Q: The target is a TetR/AcrR family transcriptional regulator from Kribbella: MSVRVVPAQSLPGTTGAATPEQVLDTAAAVLAKDPAASLGQIALAARIGRTTLHKQFATRHDLLVGVASRALDISEAVVAAAPDDPDPLRRMVVDLLPFGAYLTLLTAQPEVFADDSITARTDALTAPIAAIVAGAGGVRPGVPDWWLVRSLHALMFTAWELVQGGWLAPRDAPDLVLSTFTGGVLTQ

The starting binder is a nanobody: QVQLQESGGGLVQAGGSLRLSCAASGSGVSTYPMGWYRQAPGKEREFVATIDSNGVANYADSVKGRFTISRDNAKNTVYLQMNSLKPEDTAVYYCAVLRFNIFNPAGDYAYWGQGTQVTVSS

Predicted structure:
């Protein structure tokens, strides 16, 4: 199974009516650059009226939970598909990196973790991700579980930021993340 | 939902030993660190020891060399072997499962046991 979700950062303003998914992709991109962005700023970027946006998301919190839920839809699909690949760790990194705006939201918007569904869904990703890492070559003695998953997330977030800033070519980012991660935490 | 069942507390004379056990049940418990904390009367709950799923243990300075934490992942059980007990070790000992959010510390949380009393008489 392959993930065909379009990266949020590649969606400049569209003409015509935006789907709920297009609105969330736009919101992720706006919030990645300005975590304090208002519903009005997001509506403007999505090229829809404030009333139209408010009908879809009654509050800013509801919108943030919506973006977080879409981030998890993407992450769950990628993590579920990765074991089918000959190199699951690489597959996961390659497929998630284009969605760095969504990863930024989960890092920058802690209030979404007051939602029990968001917290439970992020918690459920820990074991499958740990299995993907362990399958890549085993974990170096003395590396705690929380370090593995948090450090991989941090490297991917950093690589995405550097790509957005023009420092790092998009095609080079997965190899930089993978070489840094595996050289530091895997026994191979 | 995680449930924790502690056992092994009691009354012991100074210099003696006790072994605490904590059985955990619930989805995914084996992937998270487990630990022991304690709370003496009138004091805040304090860290004693943790052990992660890979067996990496950490101890408070006050118990290093006297206490040993261990873990049986097949049983989802953590143990605390307490040797050379002192009156200042008297406390309610709490077992914890430390769930860590992969994205943000705001999503971290712990499950706690009900606690087991350890009393060390002089």
């Amino acid at each position: 199974m392959s993930v065909r979700v379009v990266p949020a950062q590649s969606l400049p303003g569209t003409t015509g009516a935006a789907t709920p998914e297009q609105v969330l992709d736009t919101a992720a991109a706006v919030l990645a650059k300005d975590p304090a962005a208002s519903l009005g700023q997001i509506a403007l970027a999505a090229r829809i009226g404030r009333t139209t946006l408010h009908k879809q998301f009654a509050t800013r919190h509801d919108l943030l939970v919506g973006v977080a839920s879409r981030a998890l839809d993407i992450s769950e699909a990628v993590v579920a598909a990765a074991p089918d690949d000959p190199d699951p760790l690489r597959r996961m990194v390659v497929d998630l990196l284009p969605f760095g705006a969504y990863l930024t939201l989960l890092t920058a918007q802690p209030e979404v973790f007051a939602d029990d569904s968001i917290t439970a869904r992020t918690d459920a990703l820990t074991a499958p991700i740990a299995a993907i890492v362990a399958g890549a070559g085993g974990v170096r003695p003395g590396v705690p579980d929380w370090w593995l998953v948090r450090s991989l997330h941090a490297l991917m977030f950093t690589a995405w930021e550097l790509v957005q800033g023009g420092w790092l070519a998009p095609r080079d980012a997965p190899d930089l993340v993978l070489s840094t991660f595996t050289g530091g935490v895997l026994t191979q | 939902q995680v449930q924790l069942q502690e056992s092994g507390g009691g009354l012991v004379q100074a210099g003696g030993s006790l072994r605490l056990s904590c059985a955990a049940s619930g989805s995914g418990v084996s992937t998270y660190p487990m630990g022991w904390y304690r709370q003496a009367p009138g004091k805040e709950r304090e860290f004693v020891a943790t052990i992660d799923s890979n067996g990496v243990a950490n101890y408070a300075d006050s118990v290093k060399g006297r206490f040993t934490i261990s873990r049986d992942n097949a049983k989802n059980t953590v143990y605390l072997q307490m040797n050379s007990l002192k009156p200042e070790d008297t406390a309610v000992y709490y077992c914890a499962v430390l769930r860590f959010n992969i994205f943000n510390p705001a999503g971290d949380y712990a499950y706690w046991g009900q606690g087991t009393q350890v009393t060390v008489s002089s």

Where do they meet?

A: On a mostly helical surface. The nanobody's CDR3 lies against target Leu106, Phe113, Trp146 and Val149, with salt bridges to Asp123 and Arg150, while CDR2 reaches the target loop around Val143. All structures and binding effects here are computed, not measured.

Q: What does D52W+F103H+N104V do to the binder?

A: Asp52 grazes target Pro144, and Phe103 rests against target Leu106, Thr122 and His153. Asn104 hydrogen-bonds to the target backbone at Leu106 and Thr107. The variant is predicted to bind far more weakly, with no reliable pose. Lost nonpolar contact and hydrogen bonds may contribute, but no single edit can be blamed.

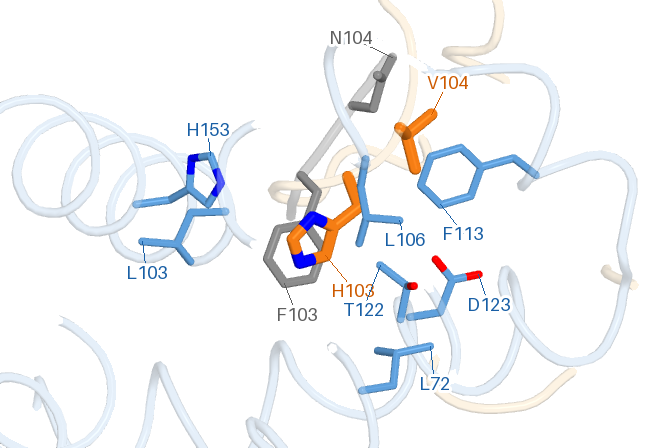
F103H+N104V near target Leu106, Phe113 and His153, with old side chains gray, new ones orange and target residues blue. Each close-up shows one of several predicted models, with close polar atoms joined by dashes; the description keeps to bonds found in a majority of the models.

Q: What about N101D?

A: Binder Asn101 touches target Phe113 and hydrogen-bonds to Thr122 and, through its own backbone, Arg150. The edit is disfavored by the calculation. The pose is uncertain, though a negative charge may sit poorly near target Asp123.

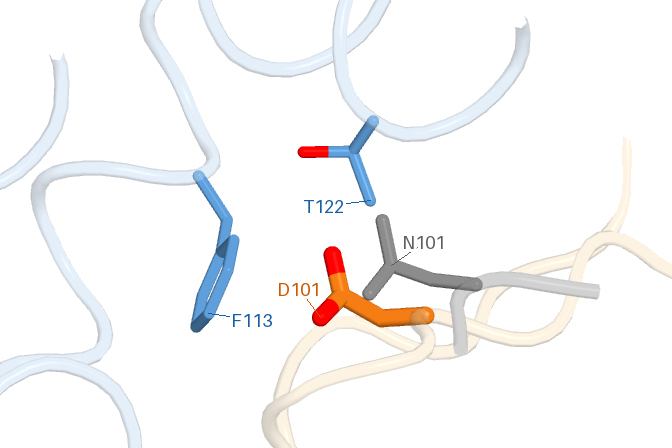
N101D beside target Phe113 and Thr122.

Q: And N101Q?

A: This replaces the same asparagine, between target Phe113 and Thr122, with a longer amide. It scores below the starting design. No dependable pose emerges, but since glutamine is neutral, length probably matters here too.

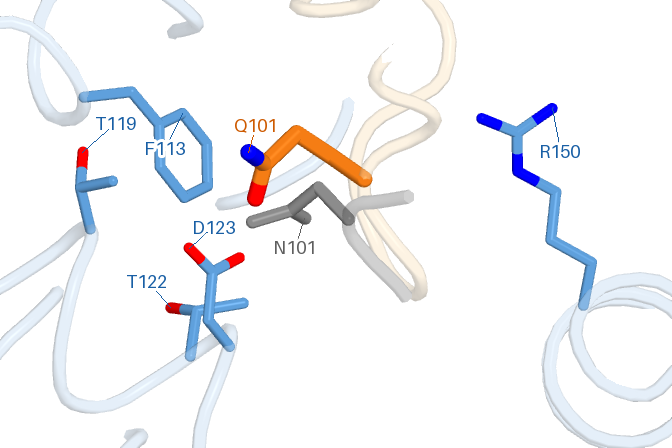
N101Q near target Phe113, Thr122 and Arg150.

Q: How does Y32D fare?

A: Tyr32 in CDR1 hydrogen-bonds to target Asp123. The edit is predicted to diminish binding. The geometry is unresolved, but replacing a hydrogen-bond donor with a carboxylate plausibly sets two negative charges against each other.

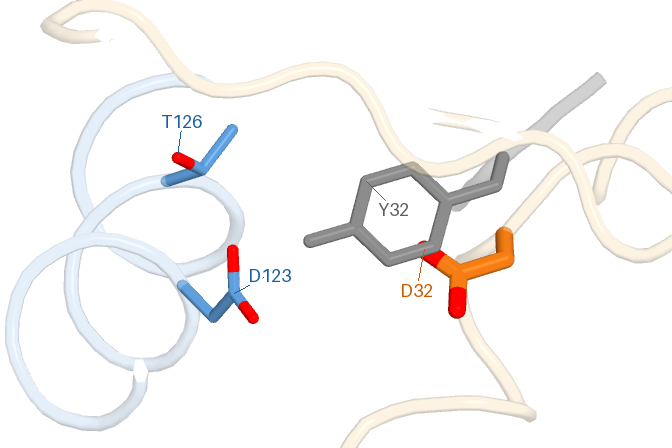
Y32D with target Asp123 and Thr126.

Q: What happens with D52A?

A: Asp52 in CDR2 only brushes target Pro144. This variant is predicted to bind more tightly and becomes the working design. Binder Ala52, Asn54 and Val56 all settle against that proline, although Asn101 loses its bond to target Thr122. A small, uncharged side chain probably lets CDR2 approach more closely.

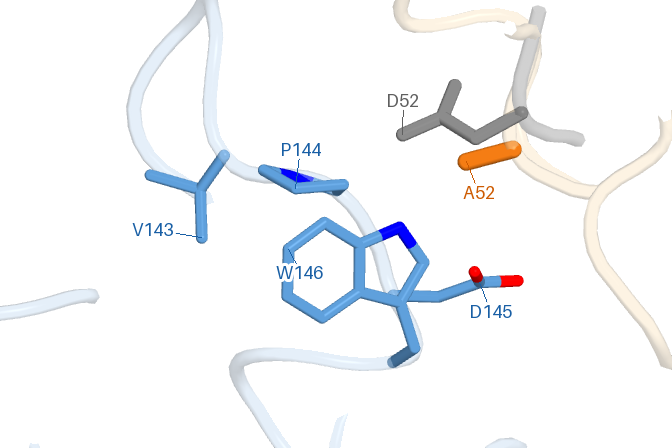
D52A beside target Val143, Pro144, Asp145 and Trp146.

Q: And S53Y, next door?

A: Binder Ser53 hydrogen-bonds to target Asp145. Tyrosine is computed to be strongly unfavorable, and no convincing pose results. The ring is probably too large for a spot where a short hydroxyl already reaches its partner.

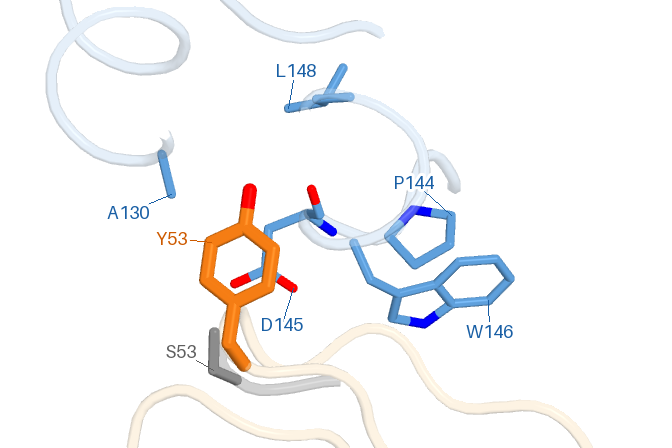
S53Y laid onto the earlier design's pose, near target Pro144, Asp145 and Trp146.

Q: What does F103I do?

A: Binder Phe103 lies among target Leu106, Phe113, Thr122 and His153. The variant scores below the working design. Isoleucine keeps the other contacts but meets His153 through a backbone hydrogen bond instead, suggesting that the ring fills this pocket better.

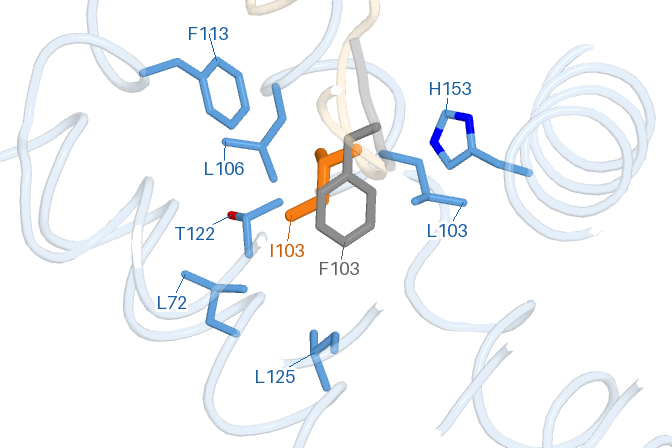
F103I among target Leu106, Phe113, Thr122 and His153.

Q: What about G107V?

A: Binder Gly107 makes only glancing contact with target Phe113. The edit is predicted to boost binding and joins D52A in the working design. Valine covers target Pro110 and Phe113, likely burying nonpolar surface that glycine leaves open. Binder Asn54 and Phe103 also gain hydrogen bonds.

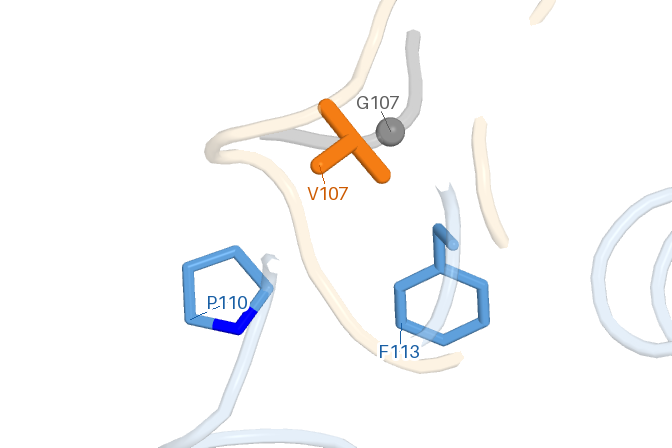
G107V beside target Pro110 and Phe113.

Q: And D108S?

A: Binder Asp108 forms a salt bridge with target Arg150. With serine, the nanobody is predicted to bind more weakly. Serine hardly reaches the arginine, and binder Asn101 loses its backbone bond to it, so the charge pair may also position the loop.

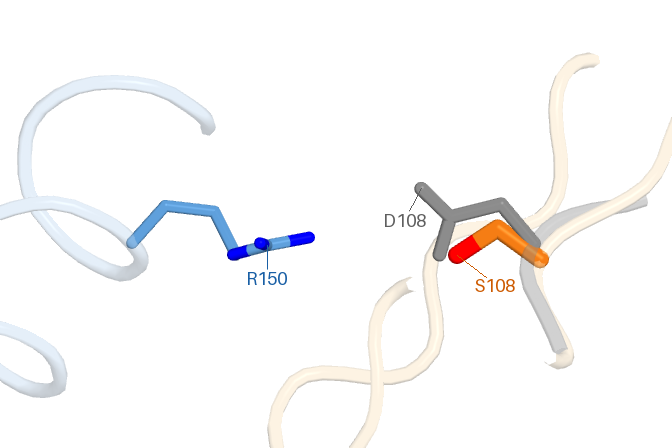
D108S with target Arg150.

Q: How does N101Q behave in the current working design?

A: Binder Asn101 now touches target Phe113 and bonds through its backbone to Arg150. The edit is strongly disfavored by the calculation. Glutamine keeps both contacts and even adds a hydrogen bond to target Thr122, but binder Phe100 loses target Thr126, and binder Asn104 loses Phe113. The longer side chain may displace its neighbors.

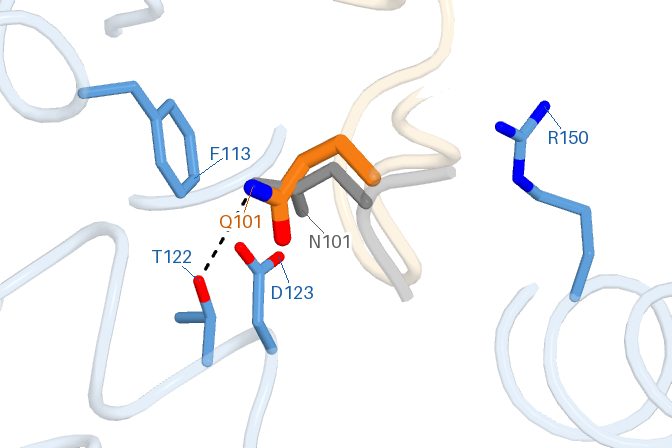
N101Q among target Phe113, Thr122, Asp123 and Arg150.

Q: What comes of V107M?

A: Binder Val107 sits against target Pro110 and Phe113. Methionine scores about level with it, so valine stays. The same patch remains covered while a few contacts elsewhere disappear, and the extra length seems to offer no net benefit.

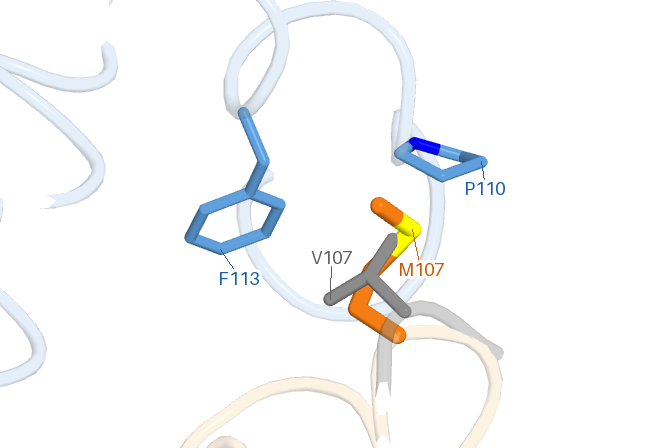
V107M near target Pro110 and Phe113.

Q: What about T31W+L98F+Y109K?

A: Binder Thr31 skims target Thr126 and Ala127, while binder Leu98 and Tyr109 have no persistent target contact in this design. The combination is favored by the calculation, and all three edits enter the working design. Trp31 spreads across target Thr126, Ala130, Asp145 and Val149, whereas Phe98 and Lys109 make no lasting contact. Tryptophan's broad ring is the likeliest contributor, but no variant isolates it.

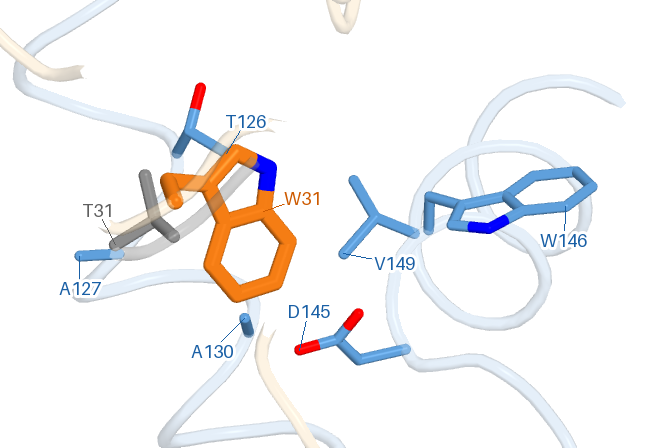
T31W near target Thr126, Ala130, Asp145 and Val149.

Q: And N104M?

A: Binder Asn104 hydrogen-bonds to the backbone of target Leu106 and Thr107 and touches Pro110 and Phe113. The variant is predicted to bind much more weakly. Methionine occupies the same area and adds target Ala108, but those hydrogen bonds vanish. Nonpolar contact apparently cannot replace the amide's hold on the backbone.

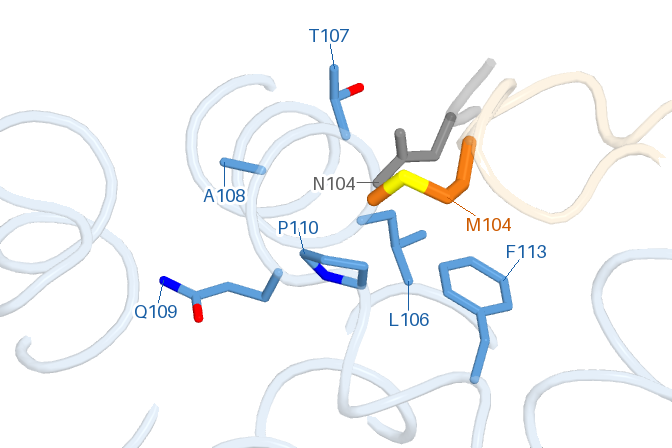
N104M beside target Leu106, Thr107, Pro110 and Phe113.

Q: How does F100I fare?

A: Binder Phe100 leans on target Trp146 and Arg150. Predicted binding is essentially unchanged, and phenylalanine stays. Isoleucine retains only Trp146, and binder Arg99 loses its salt bridge to target Asp123. The contacts do not explain why these losses cost so little.

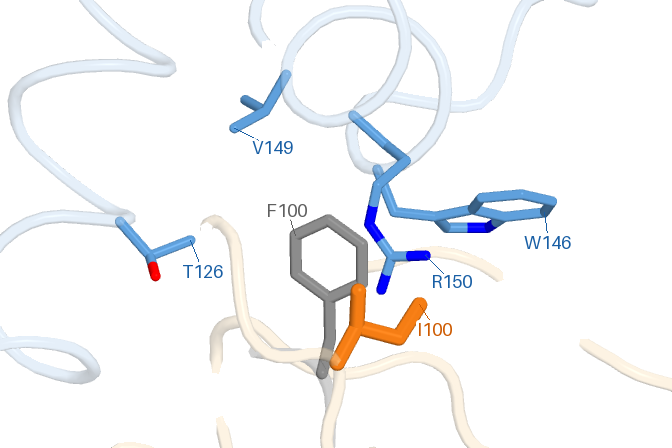
F100I near target Trp146, Val149 and Arg150.

Q: What does W31T+F100I+V107L do?

A: Binder Trp31 spans the patch around target Thr126 and Val149, Phe100 meets target Trp146 and Arg150, and Val107 covers target Pro110 and Phe113. This variant scores far below the working design. The new residues touch only target Ala127, Trp146 and Phe113, respectively. Since F100I alone is neutral, losing tryptophan is a plausible cause, though the leucine or the combination could also matter.

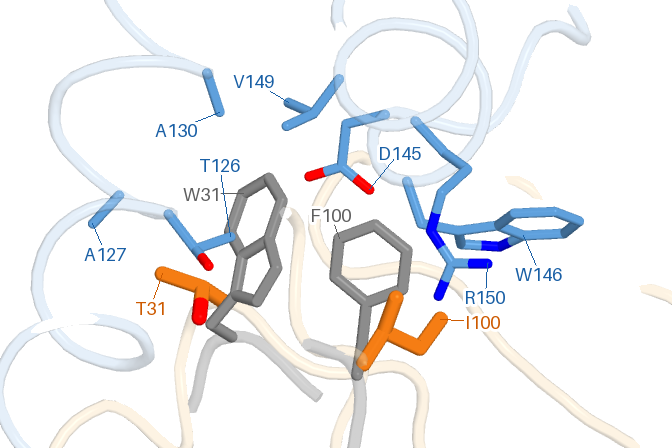
W31T+F100I with target Thr126, Ala127, Trp146 and Val149.

Q: What about F103R?

A: Binder Phe103 is now surrounded by target Leu72, Leu106, Phe113, Thr122, Leu125 and His153. Arginine is computed to be highly unfavorable, and the complex cannot be placed reliably. Burying a charge in this largely nonpolar pocket is probably costly.

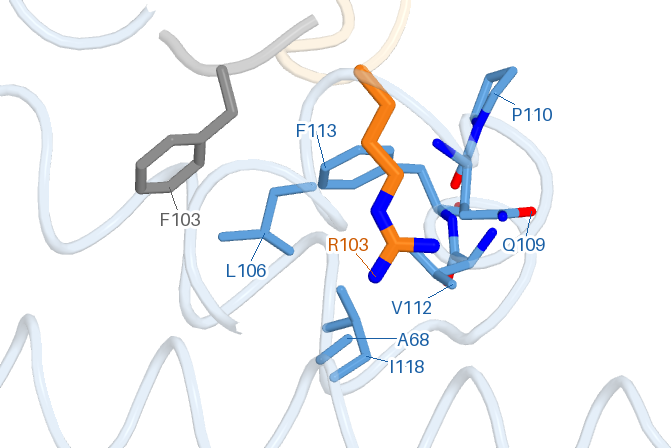
F103R laid onto the earlier design's pose, near target Leu106, Pro110 and Phe113.

Q: And V56I+F100Y+F103I?

A: Binder Val56 lies along target Gly142, Val143 and Pro144, Phe100 touches target Trp146 and Arg150, and Phe103 fills the pocket just described. Together the edits are predicted to diminish binding. Ile56 loses target Val143, Tyr100 trades target Arg150 for Thr126, and Ile103 has only target Leu106 and a backbone bond to His153. A poorly filled pocket would fit the result for F103I alone, but the other edits may contribute.

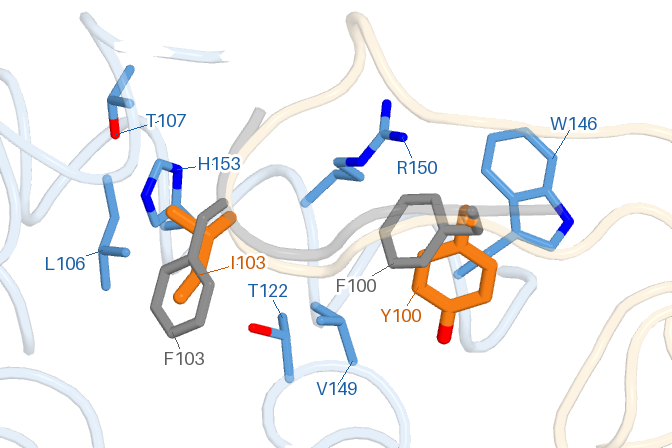
F100Y+F103I near target Leu106, Trp146, Arg150 and His153.

Q: Which design is best overall?

A: The one carrying T31W+D52A+L98F+G107V+Y109K, which is predicted to bind far more tightly than the start, with moderate confidence in its modelled interface. Its sequence is: QVQLQESGGGLVQAGGSLRLSCAASGSGVSWYPMGWYRQAPGKEREFVATIASNGVANYADSVKGRFTISRDNAKNTVYLQMNSLKPEDTAVYYCAVFRFNIFNPAVDKAYWGQGTQVTVSS

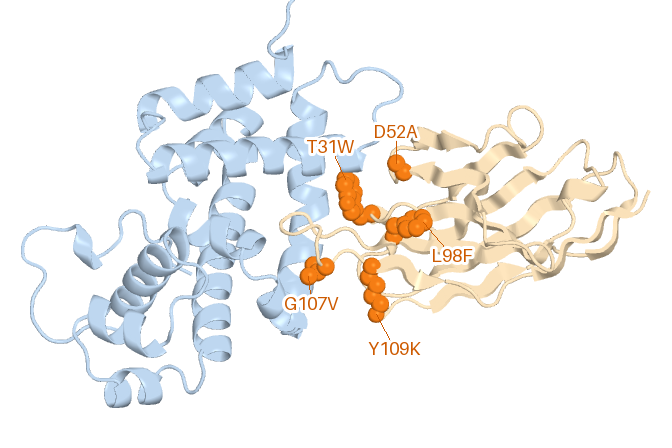
The whole final complex, with the target pale blue, the binder pale orange and side chains that differ from the start as orange spheres.

Q: What does this target want from a binder?

A: In CDR3, the predictions favor Phe103 in the nonpolar pocket, the short amide of Asn101, Asn104 bonding to the target backbone, and Asp108 opposite target Arg150. Binder position 107 suits valine or methionine over target Pro110 and Phe113, while position 100 accepts phenylalanine or isoleucine against target Trp146.

In the other binder loops, they favor small Ala52 beside target Pro144, hydrogen bonds from Tyr32 and Ser53 to the target's aspartates, and probably a broad ring at 31. They disfavor aspartate at binder positions 32 or 101, extra bulk at 53 or 101, isoleucine or arginine at 103, and giving up the polar interactions at 104 or 108.